The binder covers a mixed surface on a DUF4440 domain-containing protein from Actinomycetes. Strands supply a tryptophan and several arginines, a neighbouring helix adds alanine and leucine side chains, and the surrounding loops carry acidic residues and prolines.

Target sequence: MNDRVLSVVSGSGLTVMVREPPGNRLIDMGGEHDDPVQAAITGEMRLLEWEVRSSAVLLGELLDPEFTEIGASGRLWDRHSLINALTQESDAPPYRITVSEMKGRLLAPGIVHLTYVSDENGRRARRSSIWRRSEQGWRLYFHQGTLLPPQEPMPADLG

The starting design is a helical minibinder of 66 residues: MSALDELERRLRRRIDDLAEDVGGLDDLDAARRERLGRRLADAGDDEEARRDVLYEAAGFMHSLIL

This is the structural model for those sequences.
Amino acid sequence: MNDRVLSVVSGSGLTVMVREPPGNRLIDMGGEHDDPVQAAITGEMRLLEWEVRSSAVLLGELLDPEFTEIGASGRLWDRHSLINALTQESDAPPYRITVSEMKGRLLAPGIVHLTYVSDENGRRARRSSIWRRSEQGWRLYFHQGTLLPPQEPMPADLG
Amino acid sequence: MSALDELERRLRRRIDDLAEDVGGLDDLDAARRERLGRRLADAGDDEEARRDVLYEAAGFMHSLIL
Repeated sequence: MNDRVLSVVSGSGLTVMVREPPGNRLIDMGGEHDDPVQAAITGEMRLLEWEVRSSAVLLGELLDPEFTEIGASGRLWDRHSLINALTQESDAPPYRITVSEMKGRLLAPGIVHLTYVSDENGRRARRSSIWRRSEQGWRLYFHQGTLLPPQEPMPADLG
Repeated sequence: MSALDELERRLRRRIDDLAEDVGGLDDLDAARRERLGRRLADAGDDEEARRDVLYEAAGFMHSLIL
């Protein structure tokens, strides 16, 4: 909803105007790669949503055809085996994975590296992902998780 | 066999296989697995309680995959 322009039709009643929104040619002309790091972050966050992780169709749209992953135990997964493993419990209710310390870098055109910490109910892992752009958009090419040591949630000095 | 029976059998096998792949679970994961098992036994024939435990176990299994 942020287009520019122009024809002040956005009569939402505010004078927006604003900011030229976004739309500067060169960077937009190439496509909308106006922020590849943010595109990769958005895709990663979608992969962490239960609705996406429990859907073979949505997973398939976000995983690169050559996707592989090394789990915390060293086990190697590929696109087919990961989709199969995650979607067998699609009837389960959602559960939540939260993210902190997200950082991303554009390593080369079409290649973004993300790192972050995930937390599912106290189980924390440091994660690294490589996203690669293709004609269909950004897709996750590689992911690796490494378990963090348990945090020490002492019952607070006995609170 | 009910759908919850099939889910339980599948989750139990998958969690056991994942635990063996890593040579056993660390202390926090092992404690969580044991609590889920006790809650499942305590639920008995209470289908709503049993479903709640099995759904939490599915999330645990996903965490072990990643």

All structures here are computer models, and every effect on binding is predicted from their interfaces rather than measured. Each round mutates the reference, the best binder so far, which is replaced only when a variant outranks it.

## Round 1: H62R

H62R, in binder helix 3, ranks lower than the starting design. It introduces a longer, positively charged side chain, but neither binder can be placed reliably on the target, so contacts offer no explanation.

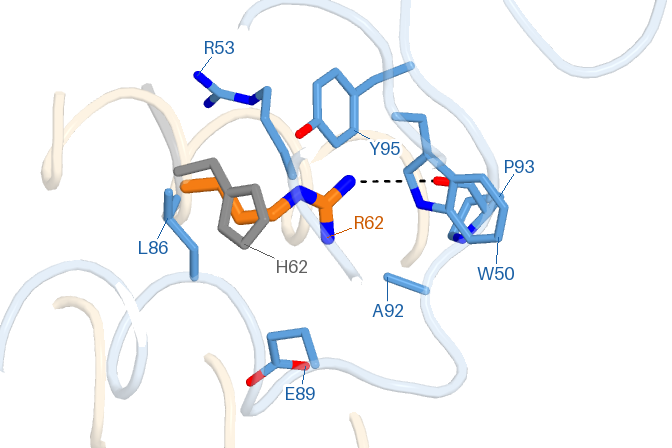
H62R with target W50, R53, L86, E89 and Y95, showing the old side chain in gray, the new in orange and target residues in blue. The close-ups each come from a single predicted structure, whose polar contacts are dashed; a bond that most other predictions lack is treated as absent in the text.

## Round 2: A58I, I65W and L66E

Together, A58I, I65W and L66E underperform in silico. They enlarge two helix 3 side chains and make the last one acidic. The binding geometry remains uncertain, and their effects cannot be separated.

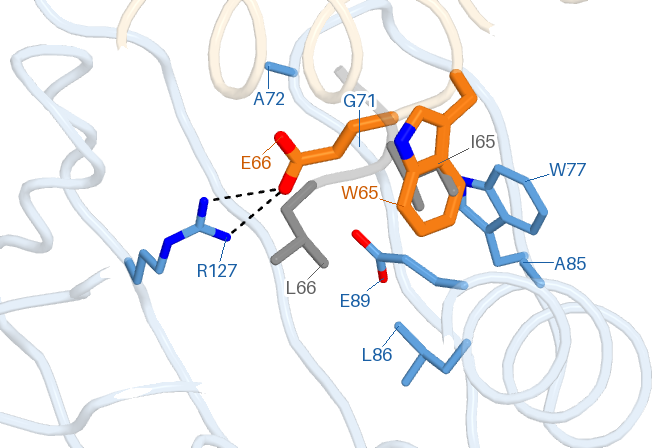
L66E and I65W with target A72, W77, A85, L86 and R127.

## Round 3: L18F

L18F, in helix 1, is predicted to be highly advantageous and is carried forward. The binder now has a well-defined placement, with F18 against target S73, R75 and W77. An aromatic ring plausibly fits the flat tryptophan and arginine groups better than leucine does.

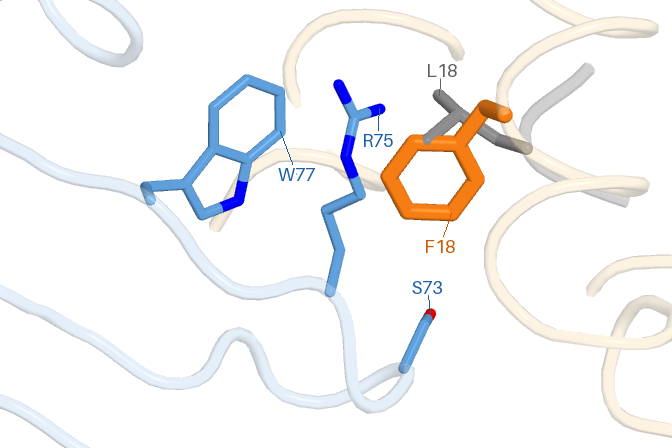
L18F with target S73, R75 and W77.

## Round 4: L11E

L11E comes out far behind in the prediction. In the reference, this helix 1 leucine rests against target E89, whereas the variant has no reliable placement. Repulsion between the two glutamates is a likely cause.

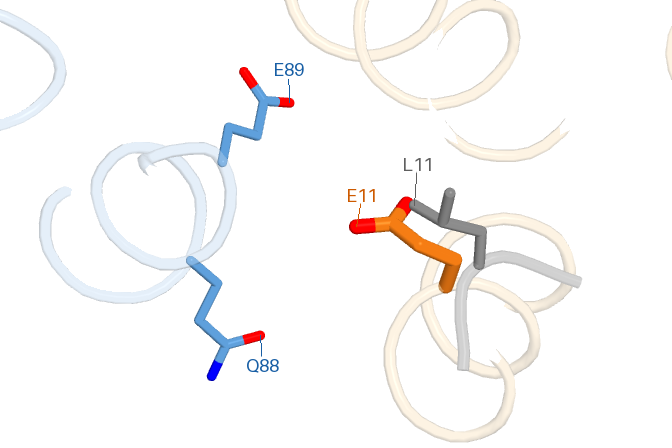
L11E with target Q88 and E89.

## Round 5: H62Q and S63A

The helix 3 pair H62Q and S63A ranks lower. The binder shifts, and Q62 keeps histidine's hydrogen bond to the target L86 backbone but loses the one to Y95. A63 still touches target E120, while its backbone hydrogen bond moves from target R123 to R127. Either mutation could be responsible.

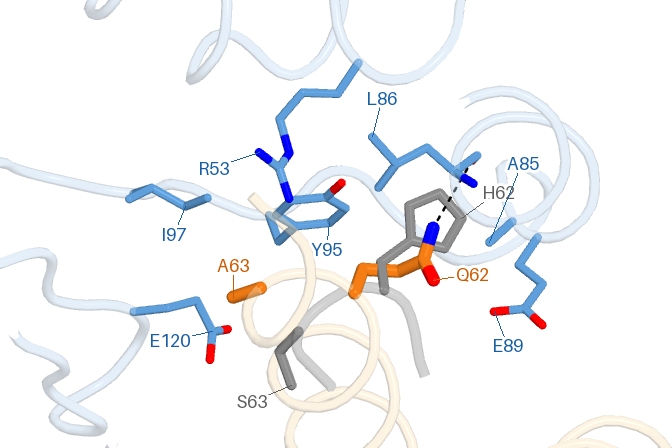
H62Q and S63A with target R53, L86, Y95, I97 and E120.

## Round 6: A58S

A58S is predicted to be tolerated, ranking about level with the reference, and is not kept. Both small side chains lie against target A92 from helix 3, so the added hydroxyl appears to offer little.

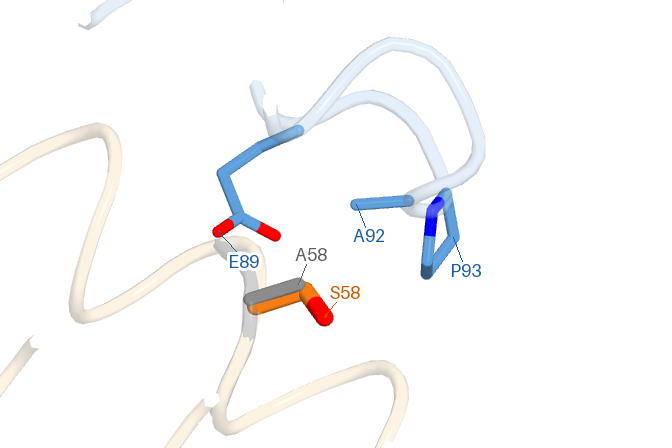
A58S with target E89, A92 and P93.

## Round 7: L64V

L64V underperforms in silico. Leucine only grazes target S73 and R123, while valine sits against R123, so these contacts do not explain the decline. Valine's lower helix propensity may be a liability near the end of helix 3.

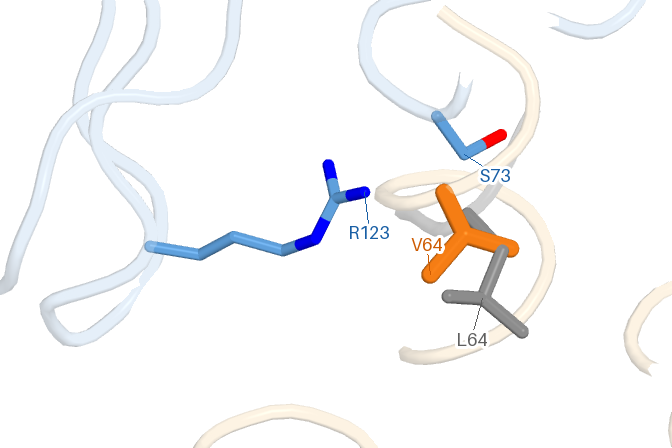
L64V with target S73 and R123.

## Round 8: Y55R

Y55R comes out ahead in the prediction and joins L18F in the reference. The helix 3 tyrosine lies on target P93, whereas arginine extends along P93, P94 and Y95, suggesting a benefit from its reach. Elsewhere, binder R10 switches its salt bridge from target E89 to D91.

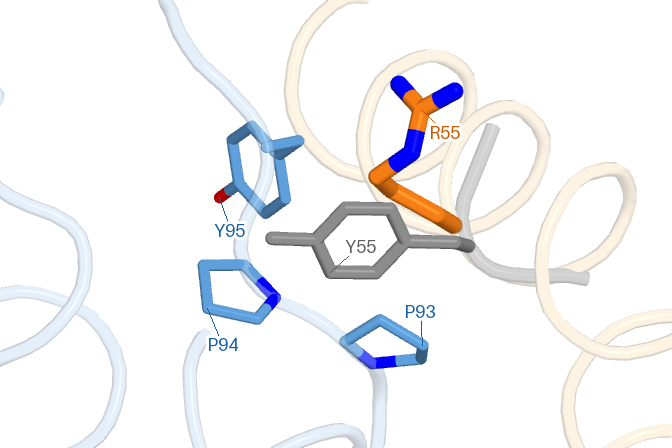
Y55R with target P93, P94 and Y95, the old binder overlaid on the new pose.

## Round 9: R14M and S63G

Combining R14M with S63G is predicted to be severely damaging. From helix 1, R14 forms a salt bridge with target E89 and a hydrogen bond to the A85 backbone, and methionine makes neither. G63 gives up serine's contacts with target E120 and R123 and may also loosen helix 3. Both mutations could contribute.

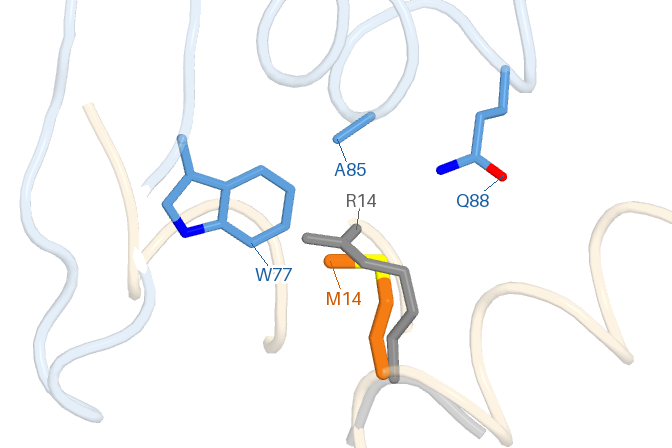
R14M with target W77, A85 and Q88, the old binder overlaid on the new pose.

## Round 10: H62R

H62R, now made in the current reference, ranks far lower. Histidine hydrogen-bonds to target E89, Y95 and the L86 backbone. Arginine forms salt bridges with target E89 and E120, but approaches the positive R123, and the binder shifts, losing helix 1 contacts. The site seems to accommodate this long, charged side chain poorly.

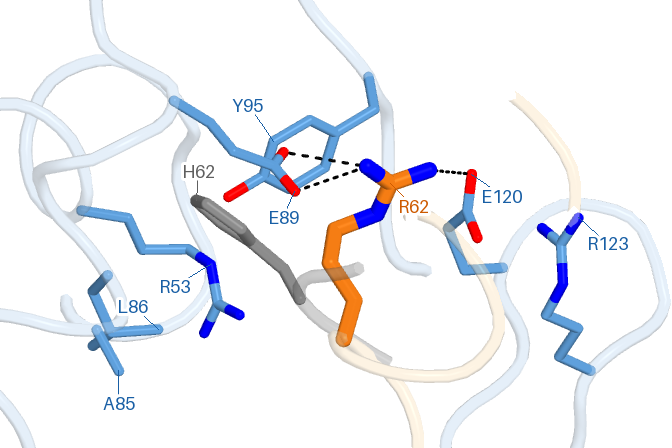
H62R with target L86, E89, Y95, E120 and R123.

## Round 11: R10Y and D29Q

With R10Y and D29Q, the binder falls far behind in the prediction. In the reference, R10 in helix 1 pairs with target D91, and D29 in helix 2 with target R123. Neutral replacements cannot form these salt bridges, which may be why the variant's placement becomes uncertain.

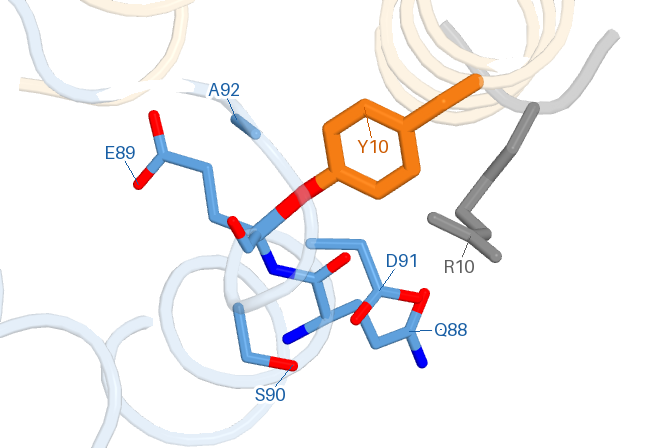
R10Y with target Q88, E89, S90, D91 and A92.

## Round 12: D26S and R55Y

D26S with the reversion R55Y outperforms the reference in silico, and both are kept. Y55 lies against target D91 and P93, and binder R10 returns to target E89. Binder loop residue 26 only brushes target L147, before and after. Since D26S alone distinguishes this design from that of round 3, it probably helps, although its contacts do not show how.

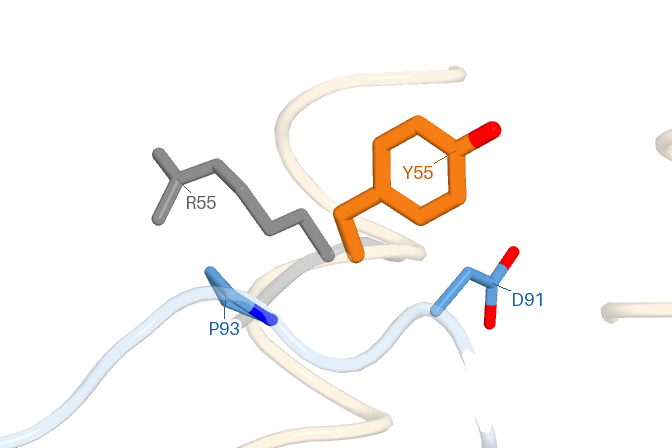
R55Y with target D91 and P93, the old binder overlaid on the new pose.

## Round 13: D29N and E56K

D29N plus E56K is predicted to be strongly damaging. Asparagine keeps aspartate's size but loses the salt bridge to target R123. Position 56, in helix 3, makes only marginal contact with either side chain. The binder shifts and sheds helix 1 contacts with target Q88 and E89. The missing charge at position 29 is a plausible cause, though E56K may contribute.

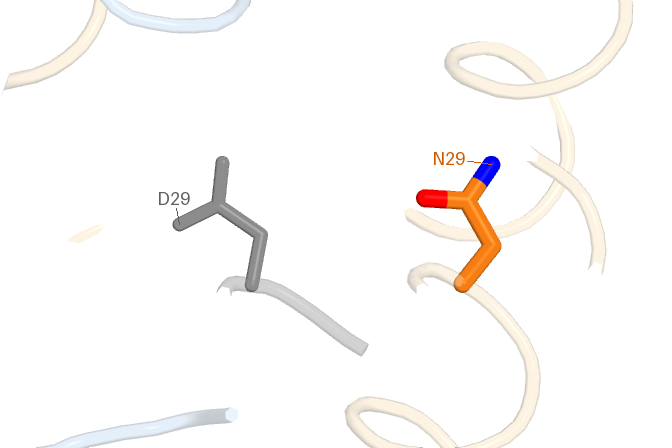
D29N, the old binder overlaid on the new pose, with no target residue near enough to draw.

## Round 14: D29N, I65L and L66V

The variant carrying D29N, I65L and L66V ranks far lower. In the reference, I65 nestles against target W77, A85 and L86, while L66 contacts target I97, E120 and R127. Reshaping both while removing the D29 salt bridge leaves no dependable placement. Even conservative substitutions can be costly as a group.

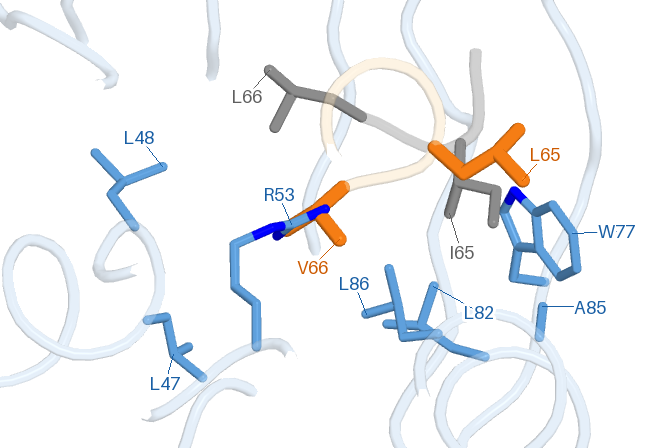
L66V and I65L with target R53, W77, L82, A85 and L86, the variant overlaid on the earlier design's pose.

## Round 15: R10A

R10A comes out behind in the prediction. Alanine loses the salt bridge to target E89 and makes no lasting contact of its own. A new pairing between binder R32 and target E120 apparently does not compensate.

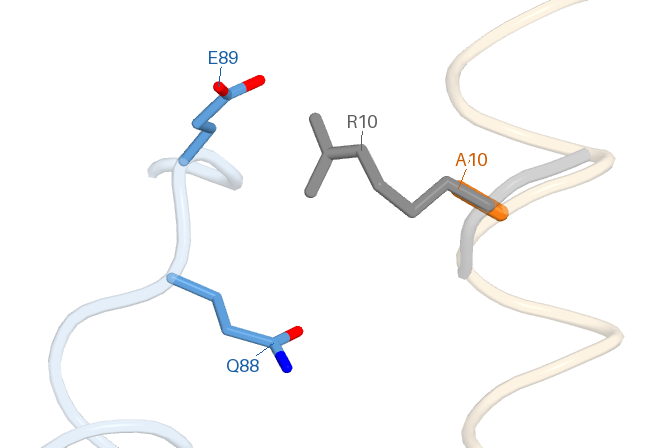
R10A with target Q88 and E89.

## Round 16: D21K, D29Q and I65A

In silico, D21K, D29Q and I65A together underperform by a wide margin. D21K reverses a helix 1 charge that pairs with target R75, D29Q neutralizes the partner of target R123, and I65A trims a hydrophobic contact with target W77, A85 and L86. Any of these could explain why the variant cannot be positioned with confidence.

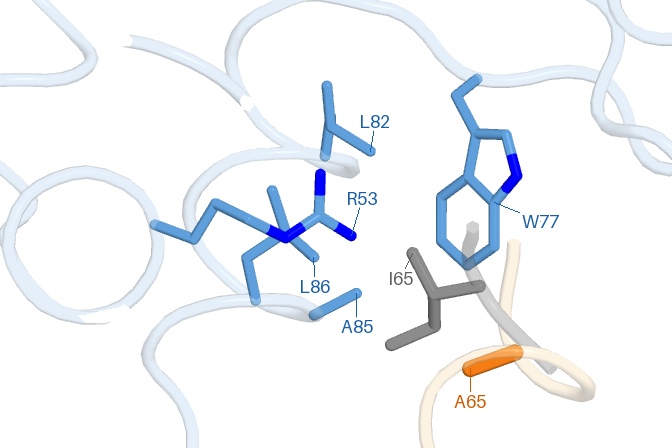
I65A with target R53, W77, L82, A85 and L86.

## Round 17: F18V

F18V is predicted to be damaging. Valine only skims target S73 and R75 and no longer reaches W77. With leucine also ranking below phenylalanine, this patch appears to reward a large, flat side chain.

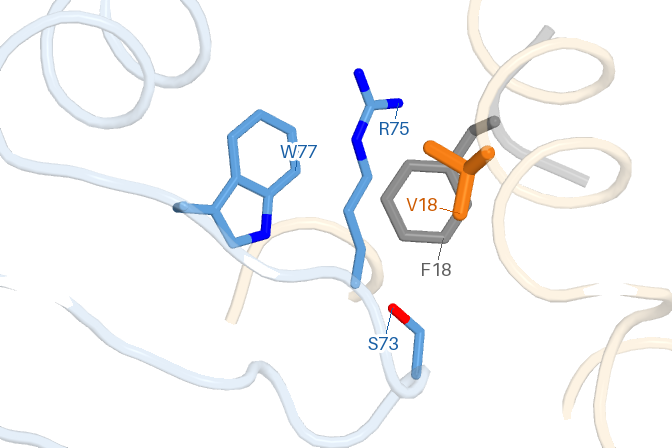
F18V with target S73, R75 and W77.

## Round 18: D45R, H62Q and L66T

The combination of D45R, H62Q and L66T ranks higher and becomes the reference. R45, in a binder loop, has no persistent target contact, just like the aspartate it replaces. Q62 retains the hydrogen bond to the target L86 backbone and still touches Y95. T66 preserves backbone hydrogen bonds to target A72 and R127, while exchanging leucine's packing for contact with target E69 and a hydrogen bond to R53. Its hydroxyl may suit these charged neighbours, but no mutation can be credited alone, and H62Q also appears in the lower-ranked pair of round 5.

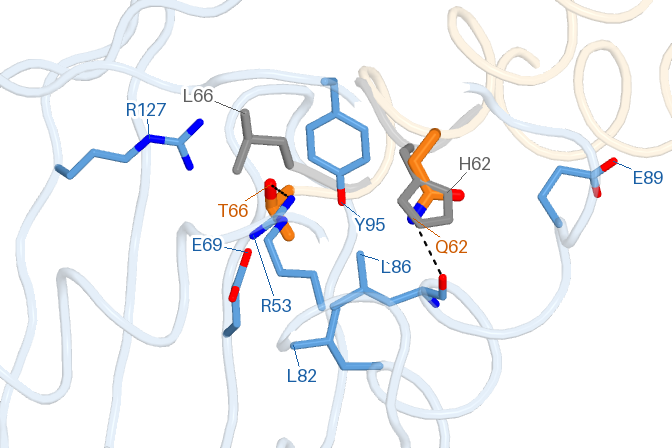
L66T and H62Q with target R53, E69, L86, Y95 and R127.

## What the target wants from a binder

The best design overall is that of round 18. It carries L18F, D26S, D45R, H62Q and L66T, ranks far above the start, and has a confidently modelled interface.

Final sequence: MSALDELERRLRRRIDDFAEDVGGLSDLDAARRERLGRRLADAGRDEEARRDVLYEAAGFMQSLIT

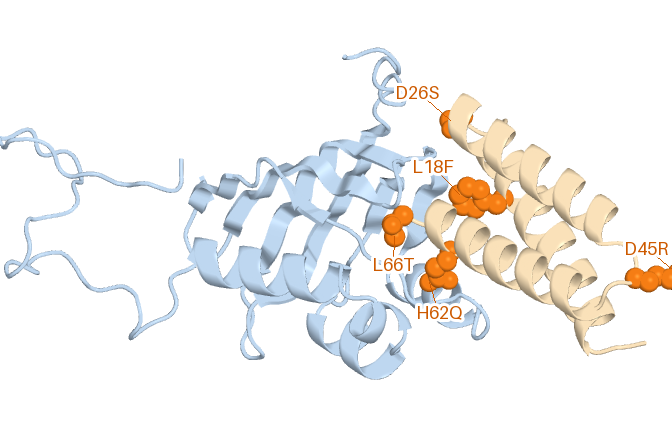
The final complex, with the target in pale blue, the binder in pale orange and side chains that differ from the start as orange spheres.

The predictions favor phenylalanine at binder position 18, against target S73, R75 and W77, supported by complementary charges. Binder R10 and R14 face the target's acidic E89 and D91 loop, while binder D21 and D29 pair with target R75 and R123, respectively. Of these charges, only R10 is tested alone.

Toward the binder's C terminus, the favored designs have a small residue at 58, a neutral hydrogen-bonding side chain at 62, serine at 63, leucine at 64 and a hydrophobic isoleucine at 65. Residue 66 holds target A72 and R127 through its backbone, and threonine there also reaches target R53. Several of these preferences rest on combined mutations.

The predictions argue against glutamate at 11, arginine at 62, valine at 18 or 64, and removing the arginine at 10. D29 is also best retained, since every combination that neutralizes it ranks far lower.